Engineer: The residue that catches my eye is a methionine, paired with another in a loop beside a site made mostly of helices. The target is the glycine cleavage system H protein from Acholeplasmataceae, or possibly one domain of it: MKKFHKNHLWIKIEGNTAKVGLTSFKLADIGALNFLDLPEEGTRVLKDEGFGSYESTKTTGTFISPVSGVITKVNKDILDNPSSYDMMASEEAILELSDINLDEVNELLTEEEYEAYLENIEH

The starting binder is a nanobody, numbered sequentially rather than by an antibody scheme: QVQLQESGGGLVQPGGSLRLSCAASGDFSSIKAVGWYRQAPGHQRELVAVKLSFRRAAYTESVKGRFTISRDNARKMVYLQMNSLKPEDTAVYYCNANLSYLLSSSSDKDNYWGQGTQVTVSS

The two are predicted to dock like this:
Amino acid sequence: MKKFHKNHLWIKIEGNTAKVGLTSFKLADIGALNFLDLPEEGTRVLKDEGFGSYESTKTTGTFISPVSGVITKVNKDILDNPSSYDMMASEEAILELSDINLDEVNELLTEEEYEAYLENIEH
Amino acid sequence: QVQLQESGGGLVQPGGSLRLSCAASGDFSSIKAVGWYRQAPGHQRELVAVKLSFRRAAYTESVKGRFTISRDNARKMVYLQMNSLKPEDTAVYYCNANLSYLLSSSSDKDNYWGQGTQVTVSS
């Protein structure tokens, strides 16, 4: 099951686990990534709270968690080579979570709702 | 409904240049992403270049610095400028239009394809 947050993260949920990444829209918007700072595996993240940061050629920003959970995996290939994470790689996750709060998933956007949100902000 | 028609393919020597054109008809303003794919005999179709609305373009590694995708809204055209062509660029090139901001989304109904144009790079 795939869901979206207004901060332009997608989340793929399977049982109590999830993968999280940046949408192709976000990756197109921010430009080439120079640096990602993500927490270590084992770190607890909370819904709507900052958990990491990025620097790109155009801007800097903070990653906001779409759901509460525990980080079980961080994508080391992206951390070692951030510029490889562009629109064409948007299906790649930056991290994986376990023990996610399933009630929080219901508050996330469907694909259609996220597309509608994008249409509104692009105008 | 969007209809796409490619042109500009042909035979070229290594190191040469070609400009592929893609004429769109129908609702061009609904197109969120434009792209070029290619397929060589015995290979799967691969994404070569993509441009999300007026955002930054992305390219497969083998064509970076040589190919440029562009979009002309007034003329309803998508282009692929191909410079420094190599024999491995030989393929049928397909124009793609996507009504979704999400490249890995979803429905075949959101994607429109041209018929293809042959590019042959031969010494």
């Amino acid at each position: 099951m795939k869901k979206f947050h207004k901060n332009h993260l997608w989340i793929k949920i399977e049982g109590n686990t999830a993968k999280v990444g940046l949408t192709s829209f976000k990756l197109a918007d921010i430009g080439a990534l120079n640096f990602l700072d993500l927490p270590e595996e084992g770190t607890r993240v909370l819904k709507d709270e900052g958990f990491g940061s990025y620097e790109s050629t155009k801007t800097t920003g903070t990653f906001i968690s779409p759901v509460s959970g525990v980080i079980t995996k961080v994508n080391k290939d992206i951390l070692d080579n951030p510029s490889s994470y562009d629109m064409m790689a948007s299906e790649e996750a930056i991290l994986e979570l376990s023990d996610i709060n399933l009630d929080e998933v219901n508050e996330l956007l469907t694909e259609e709702e996220y597309e509608a949100y994008l249409e509104n902000i692009e105008h | 409904q969007v209809q796409l028609q490619e042109s500009g393919g042909g035979l070229v020597q290594p190191g040469g240049s070609l400009r592929l054109s893609c004429a769109a008809s129908g609702d061009f303003s609904s197109i969120k992403a434009v792209g070029w794919y290619r397929q060589a005999p015995g290979h799967q179709r691969e994404l070569v270049a993509v441009k999300l609305s007026f955002r930054r373009a992305a390219y497969t590694e083998s064509v970076k610095g040589r190919f440029t995708i562009s979009r002309d809204n007034a003329r309803k055209m998508v282009y692929l400028q191909m410079n420094s062509l190599k024999p491995e660029d030989t393929a049928v090139y397909y124009c793609n239009a996507n009504l979704s901001y999400l490249l890995s989304s979803s429905s075949d109904k959101d994607n429109y394809w041209g018929q293809g144009t042959q590019v042959t790079v031969s010494s």

How does it sit?

Analyst: Every structure and outcome here comes from computation, with nothing measured at the bench. The binder's framework and CDR2 meet that methionine pair, target M87 and M88. CDR2 also reaches target F25, A28 and D29, while CDR3 lies against the helical stretch from E111 to E122.

Engineer: What does the substitution L52F do in the binder's CDR2?

Analyst: Predicted binding is weaker. L52 rests against target M87, and with phenylalanine the candidate has no reliable pose. Both side chains are hydrophobic, so I suspect the rigid ring is the wrong shape for the space.

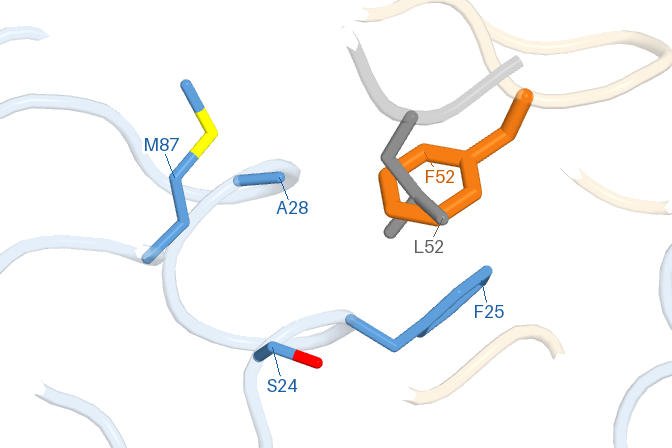
L52F with target S24, F25, A28 and M87, showing the old side chain in gray, the new one in orange and target residues in blue. In every panel, a dashed line is a polar contact in that particular model; only those that persist from model to model count as bonds in the text.

Engineer: And L102V, in CDR3?

Analyst: That is a large predicted loss. Leucine nestles among target F4, E111, Y114 and E115, whereas valine leaves the binder without a dependable placement. Being shorter and branched next to the backbone, it probably cannot reach the aromatic rings in the same way.

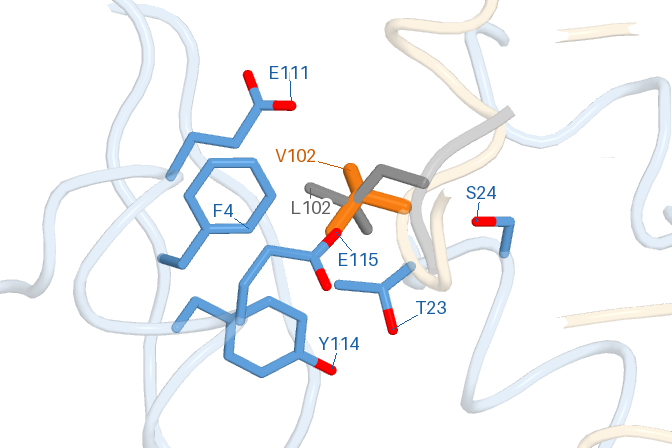
L102V with target F4, T23, S24, E111, Y114 and E115.

Engineer: What about K32N in CDR1?

Analyst: Predicted affinity falls. The binder's K32 forms a salt bridge with target E119, and the asparagine candidate has no convincing pose. A short, neutral amide plausibly lacks both the reach and the charge to serve this acidic helix.

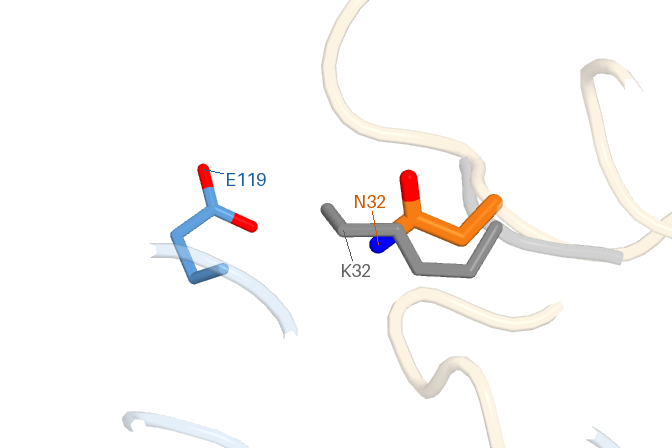
K32N with target E119.

Engineer: How does L102G fare?

Analyst: It is a far poorer predicted binder, with no trustworthy pose. Glycine removes the side chain that touches target F4 and Y114, and it may also make the loop floppier.

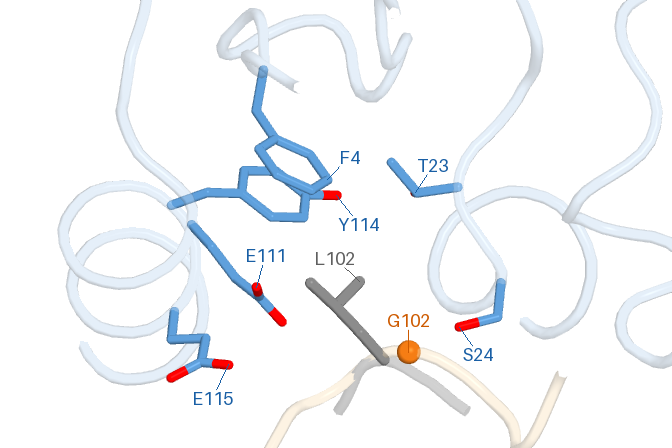
L102G with target F4, T23, S24, E111, Y114 and E115.

Engineer: And L102Y?

Analyst: Predicted binding is much weaker, and again the placement is uncertain. Tyrosine offers plenty of surface but does not stand in for leucine against target F4 and Y114. With smaller and larger residues both losing, I infer that this spot needs a close fit.

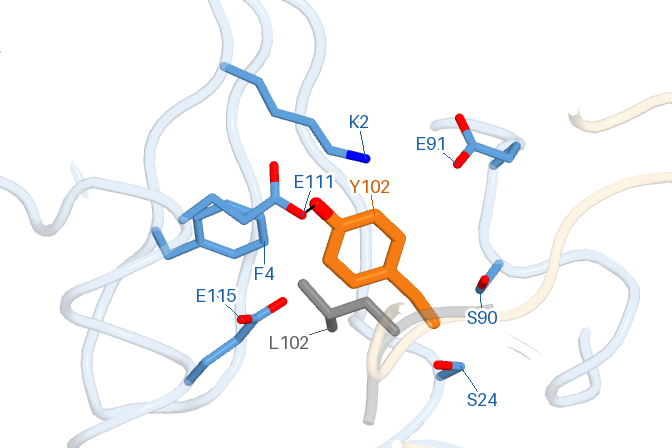
L102Y with target K2, F4, S24, S90, E91, E111 and E115.

Engineer: What happens with D110Y, further along CDR3?

Analyst: It gives a predicted gain and becomes the incumbent. Neither aspartate nor tyrosine keeps a stable contact with the target, so the contacts do not explain it. Shedding a negative charge might help against an acidic surface, but that is conjecture.

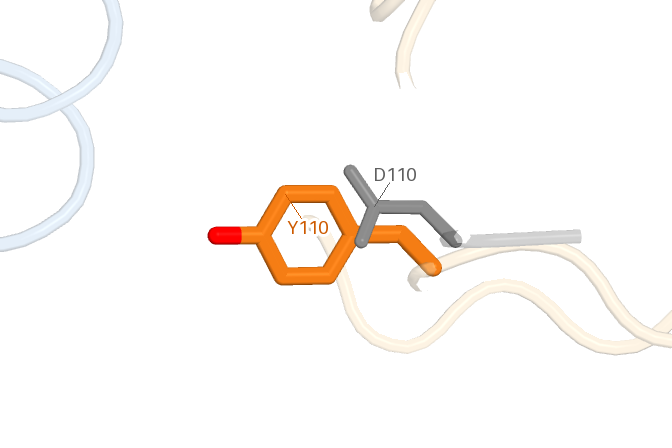
D110Y, with no target residue near enough to draw.

Engineer: On that incumbent, what does A58Y do in CDR2?

Analyst: Predicted affinity drops. Alanine touches both target M87 and M88, while tyrosine keeps only M87. Binder R55 also stops packing against target A28 and D29, and binder L103 comes off M87. The ring seems too bulky to let its neighbours settle.

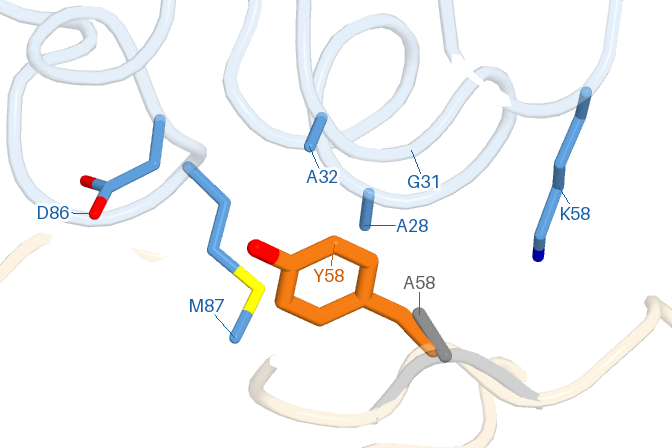
A58Y with target A28, G31, A32, K58, D86 and M87, the old binder laid onto the new pose.

Engineer: What about Y101S in CDR3?

Analyst: The predicted loss is large. Y101 lies against target F25, E115, L118 and E122, and hydrogen bonds to E119 and, through a backbone interaction, to E115. With serine, no pose is well supported. Serine retains a hydroxyl, but presumably cannot replace a ring that spans the two helices.

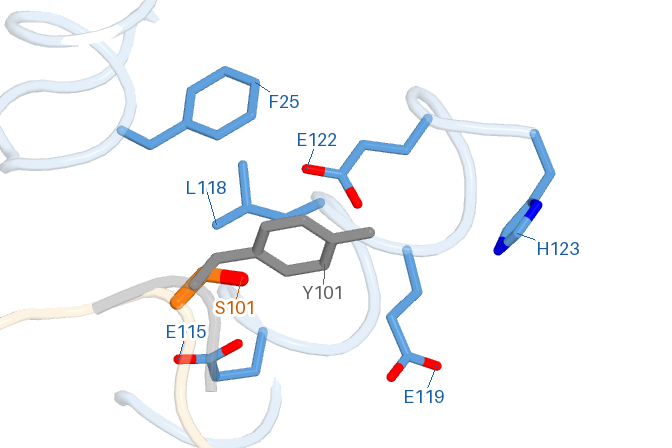
Y101S with target F25, E115, L118, E119, E122 and H123.

Engineer: And A58T?

Analyst: Predicted binding is stronger, so T58 joins Y110 in the incumbent. Threonine keeps alanine's contacts with target M87 and M88 and also reaches D86. A small, partly polar side chain seems to suit a place where methionines border an aspartate, filling space without the crowding suggested for tyrosine.

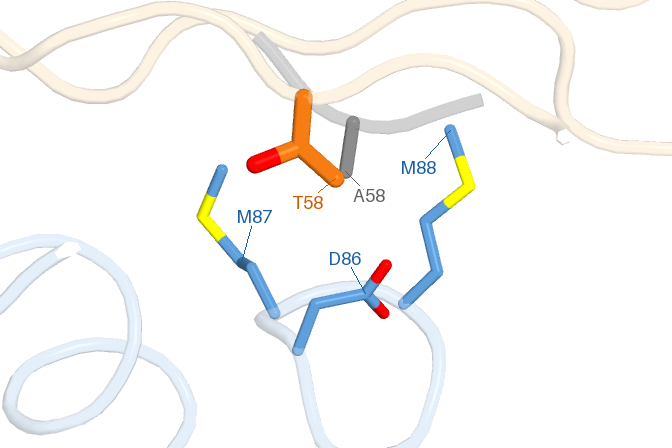
A58T with target D86, M87 and M88.

Engineer: How does F54P do in CDR2?

Analyst: It is a poorer predicted binder. F54 only grazes target E122, and proline makes no lasting contact, yet the whole pose moves. Binder L52 picks up target D29 and binder S53 engages E122, but binder L47 and V50 leave M88, and R55 leaves F25. Proline may reshape the loop, at the cost of hydrophobic packing.

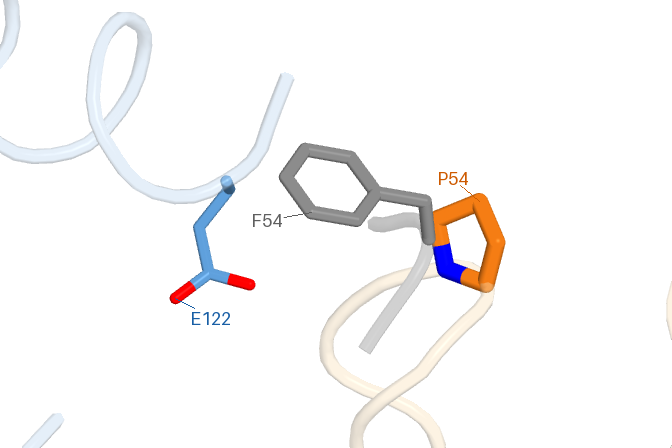
F54P with target E122, the old binder laid onto the new pose.

Engineer: What does S106T do in CDR3?

Analyst: Predicted affinity rises, and the substitution is carried forward. Serine just brushes target E111, and threonine has no persistent contact, so the interface offers no clear reason. The extra methyl group could influence the loop's shape.

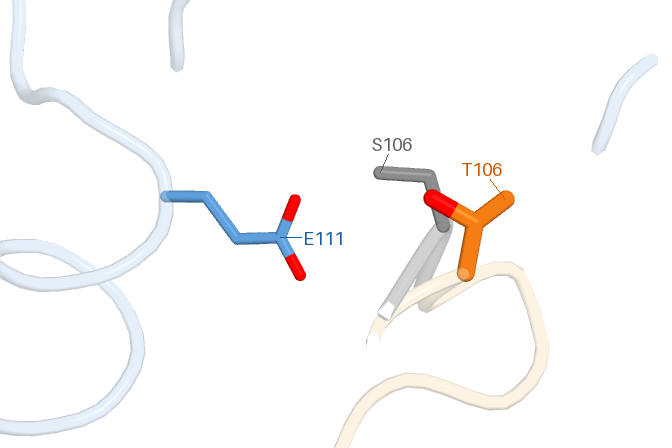
S106T with target E111.

Engineer: And L52Y?

Analyst: Predicted binding is far weaker. In the incumbent, L52 sits against target F25 and A28, while the tyrosine candidate cannot be placed with confidence. As with phenylalanine, an aromatic ring appears to fit this space badly.

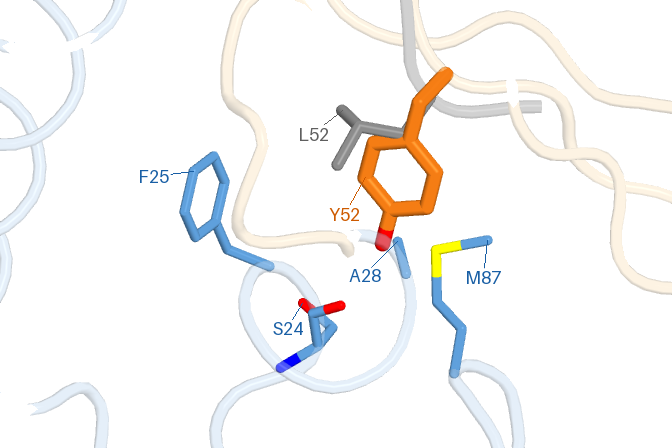
L52Y with target S24, F25, A28 and M87, the variant laid onto the earlier design's pose.

Engineer: What about its neighbour, with S53N?

Analyst: This candidate is a better predicted binder and takes over as the incumbent. Serine makes only glancing contact with target E122, whereas asparagine hydrogen bonds to it. The longer side chain probably brings a donor within reach of the carboxylate.

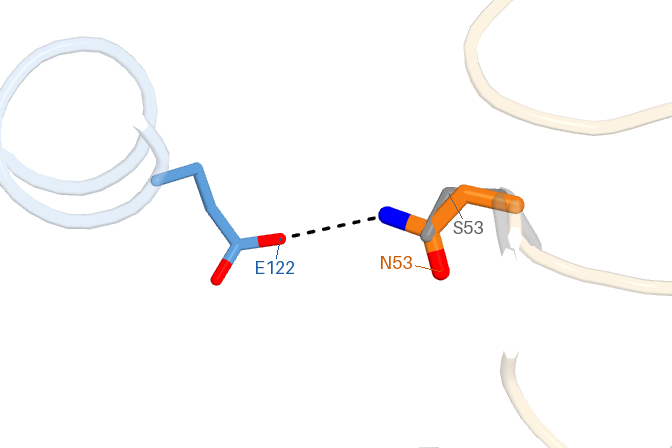
S53N with target E122.

Engineer: How does A57P fare in CDR2?

Analyst: Predicted affinity falls sharply. Neither residue holds a contact with the target, but binder N53 loses its hydrogen bond to target E122, and binder Y101 no longer packs against E115. Proline restricts the backbone and lacks an amide hydrogen, so the effect likely travels through the binder's structure.

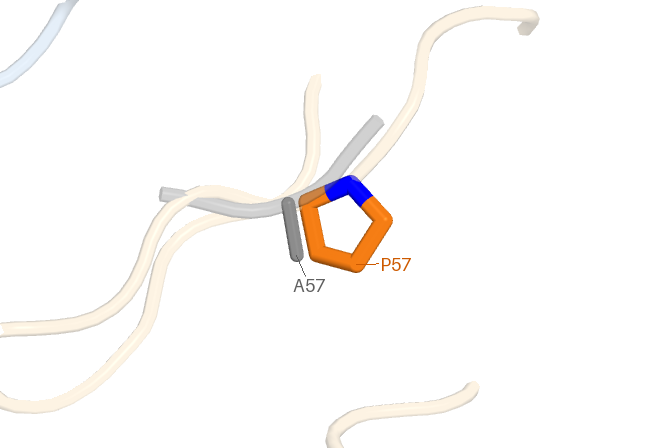
A57P, with no target residue near enough to draw.

Engineer: And L52I?

Analyst: It brings a large predicted loss. Leucine here touches target F25, A28 and M87; isoleucine exchanges M87 for D29, and the binder shifts. Binder L47 slides from target M88 to M87, V50 leaves M88, and N53 loses its hydrogen bond to E122. New contacts from binder Y37 to M88 and F54 to E122 do not compensate. Isoleucine matches leucine in size, so together with the aromatic results this suggests that shape matters here.

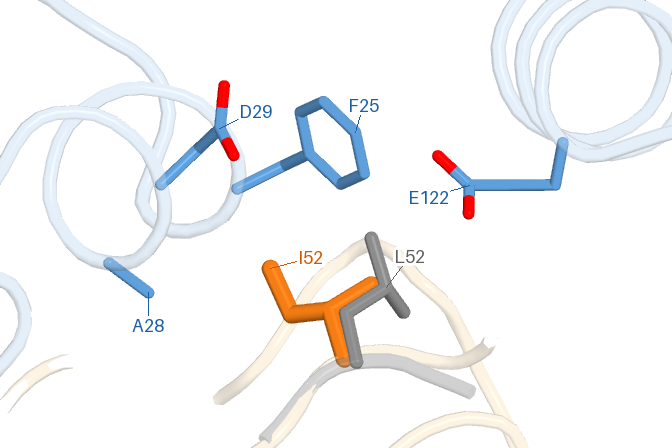
L52I with target F25, A28, D29 and E122, the old binder laid onto the new pose.

Engineer: What does T58Y do?

Analyst: Predicted binding is much weaker. Threonine covers target D86, M87 and M88, but tyrosine retains only M87 and the pose is displaced. Binder V50 loses M88, L52 loses M87, and N53 no longer bonds to E122. Binder R56 also ends up against target K58, bringing positive charges together. As before, the ring looks too large.

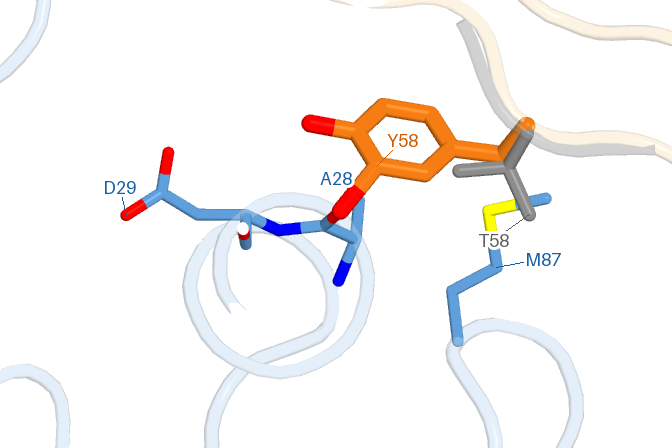
T58Y with target A28, D29 and M87, the old binder laid onto the new pose.

Engineer: Which design comes out best overall?

Analyst: The incumbent, carrying S53N/A58T/S106T/D110Y, is a far better predicted binder than the start, and its interface is modelled with confidence. Its sequence is: QVQLQESGGGLVQPGGSLRLSCAASGDFSSIKAVGWYRQAPGHQRELVAVKLNFRRATYTESVKGRFTISRDNARKMVYLQMNSLKPEDTAVYYCNANLSYLLSSTSDKYNYWGQGTQVTVSS

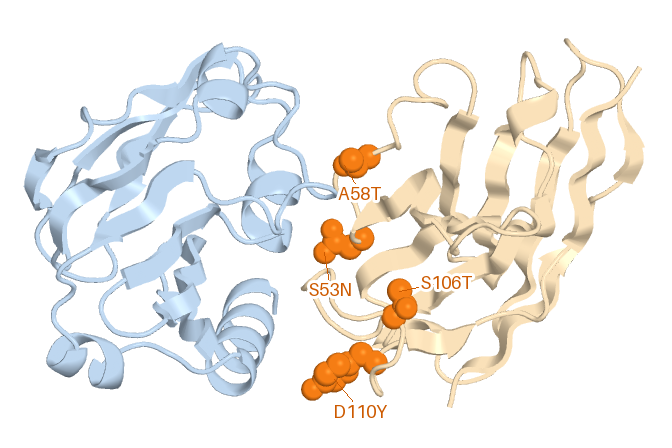
The final complex, with the target in pale blue, the binder in pale orange and side chains that differ from the start as orange spheres.

Engineer: So what does this target want from a binder?

Analyst: The predictions favor well-fitted hydrophobic side chains with polar partners for the surrounding acids. On the binder, that means tyrosine at 101 across target F25 and L118, leucine at 102 against F4 and Y114, and leucine at 52 against F25, A28 and M87. A compact threonine suits position 58, covering the methionine loop alongside binder L47, V50 and L103.

For the acids, they favor lysine at binder 32 facing target E119 and asparagine at 53 donating to E122. Binder R55 pairs with target D29 and E122, K64 with D86, and S100 hydrogen bonds to E115, though no candidate varies those positions. Binder T106 and Y110 help for reasons the contacts leave open.

The predictions argue against aromatic rings at binder 52, 58 and 102, isoleucine at 52, shrinking 101 or 102, trading away the lysine at 32, and proline at 54 or 57.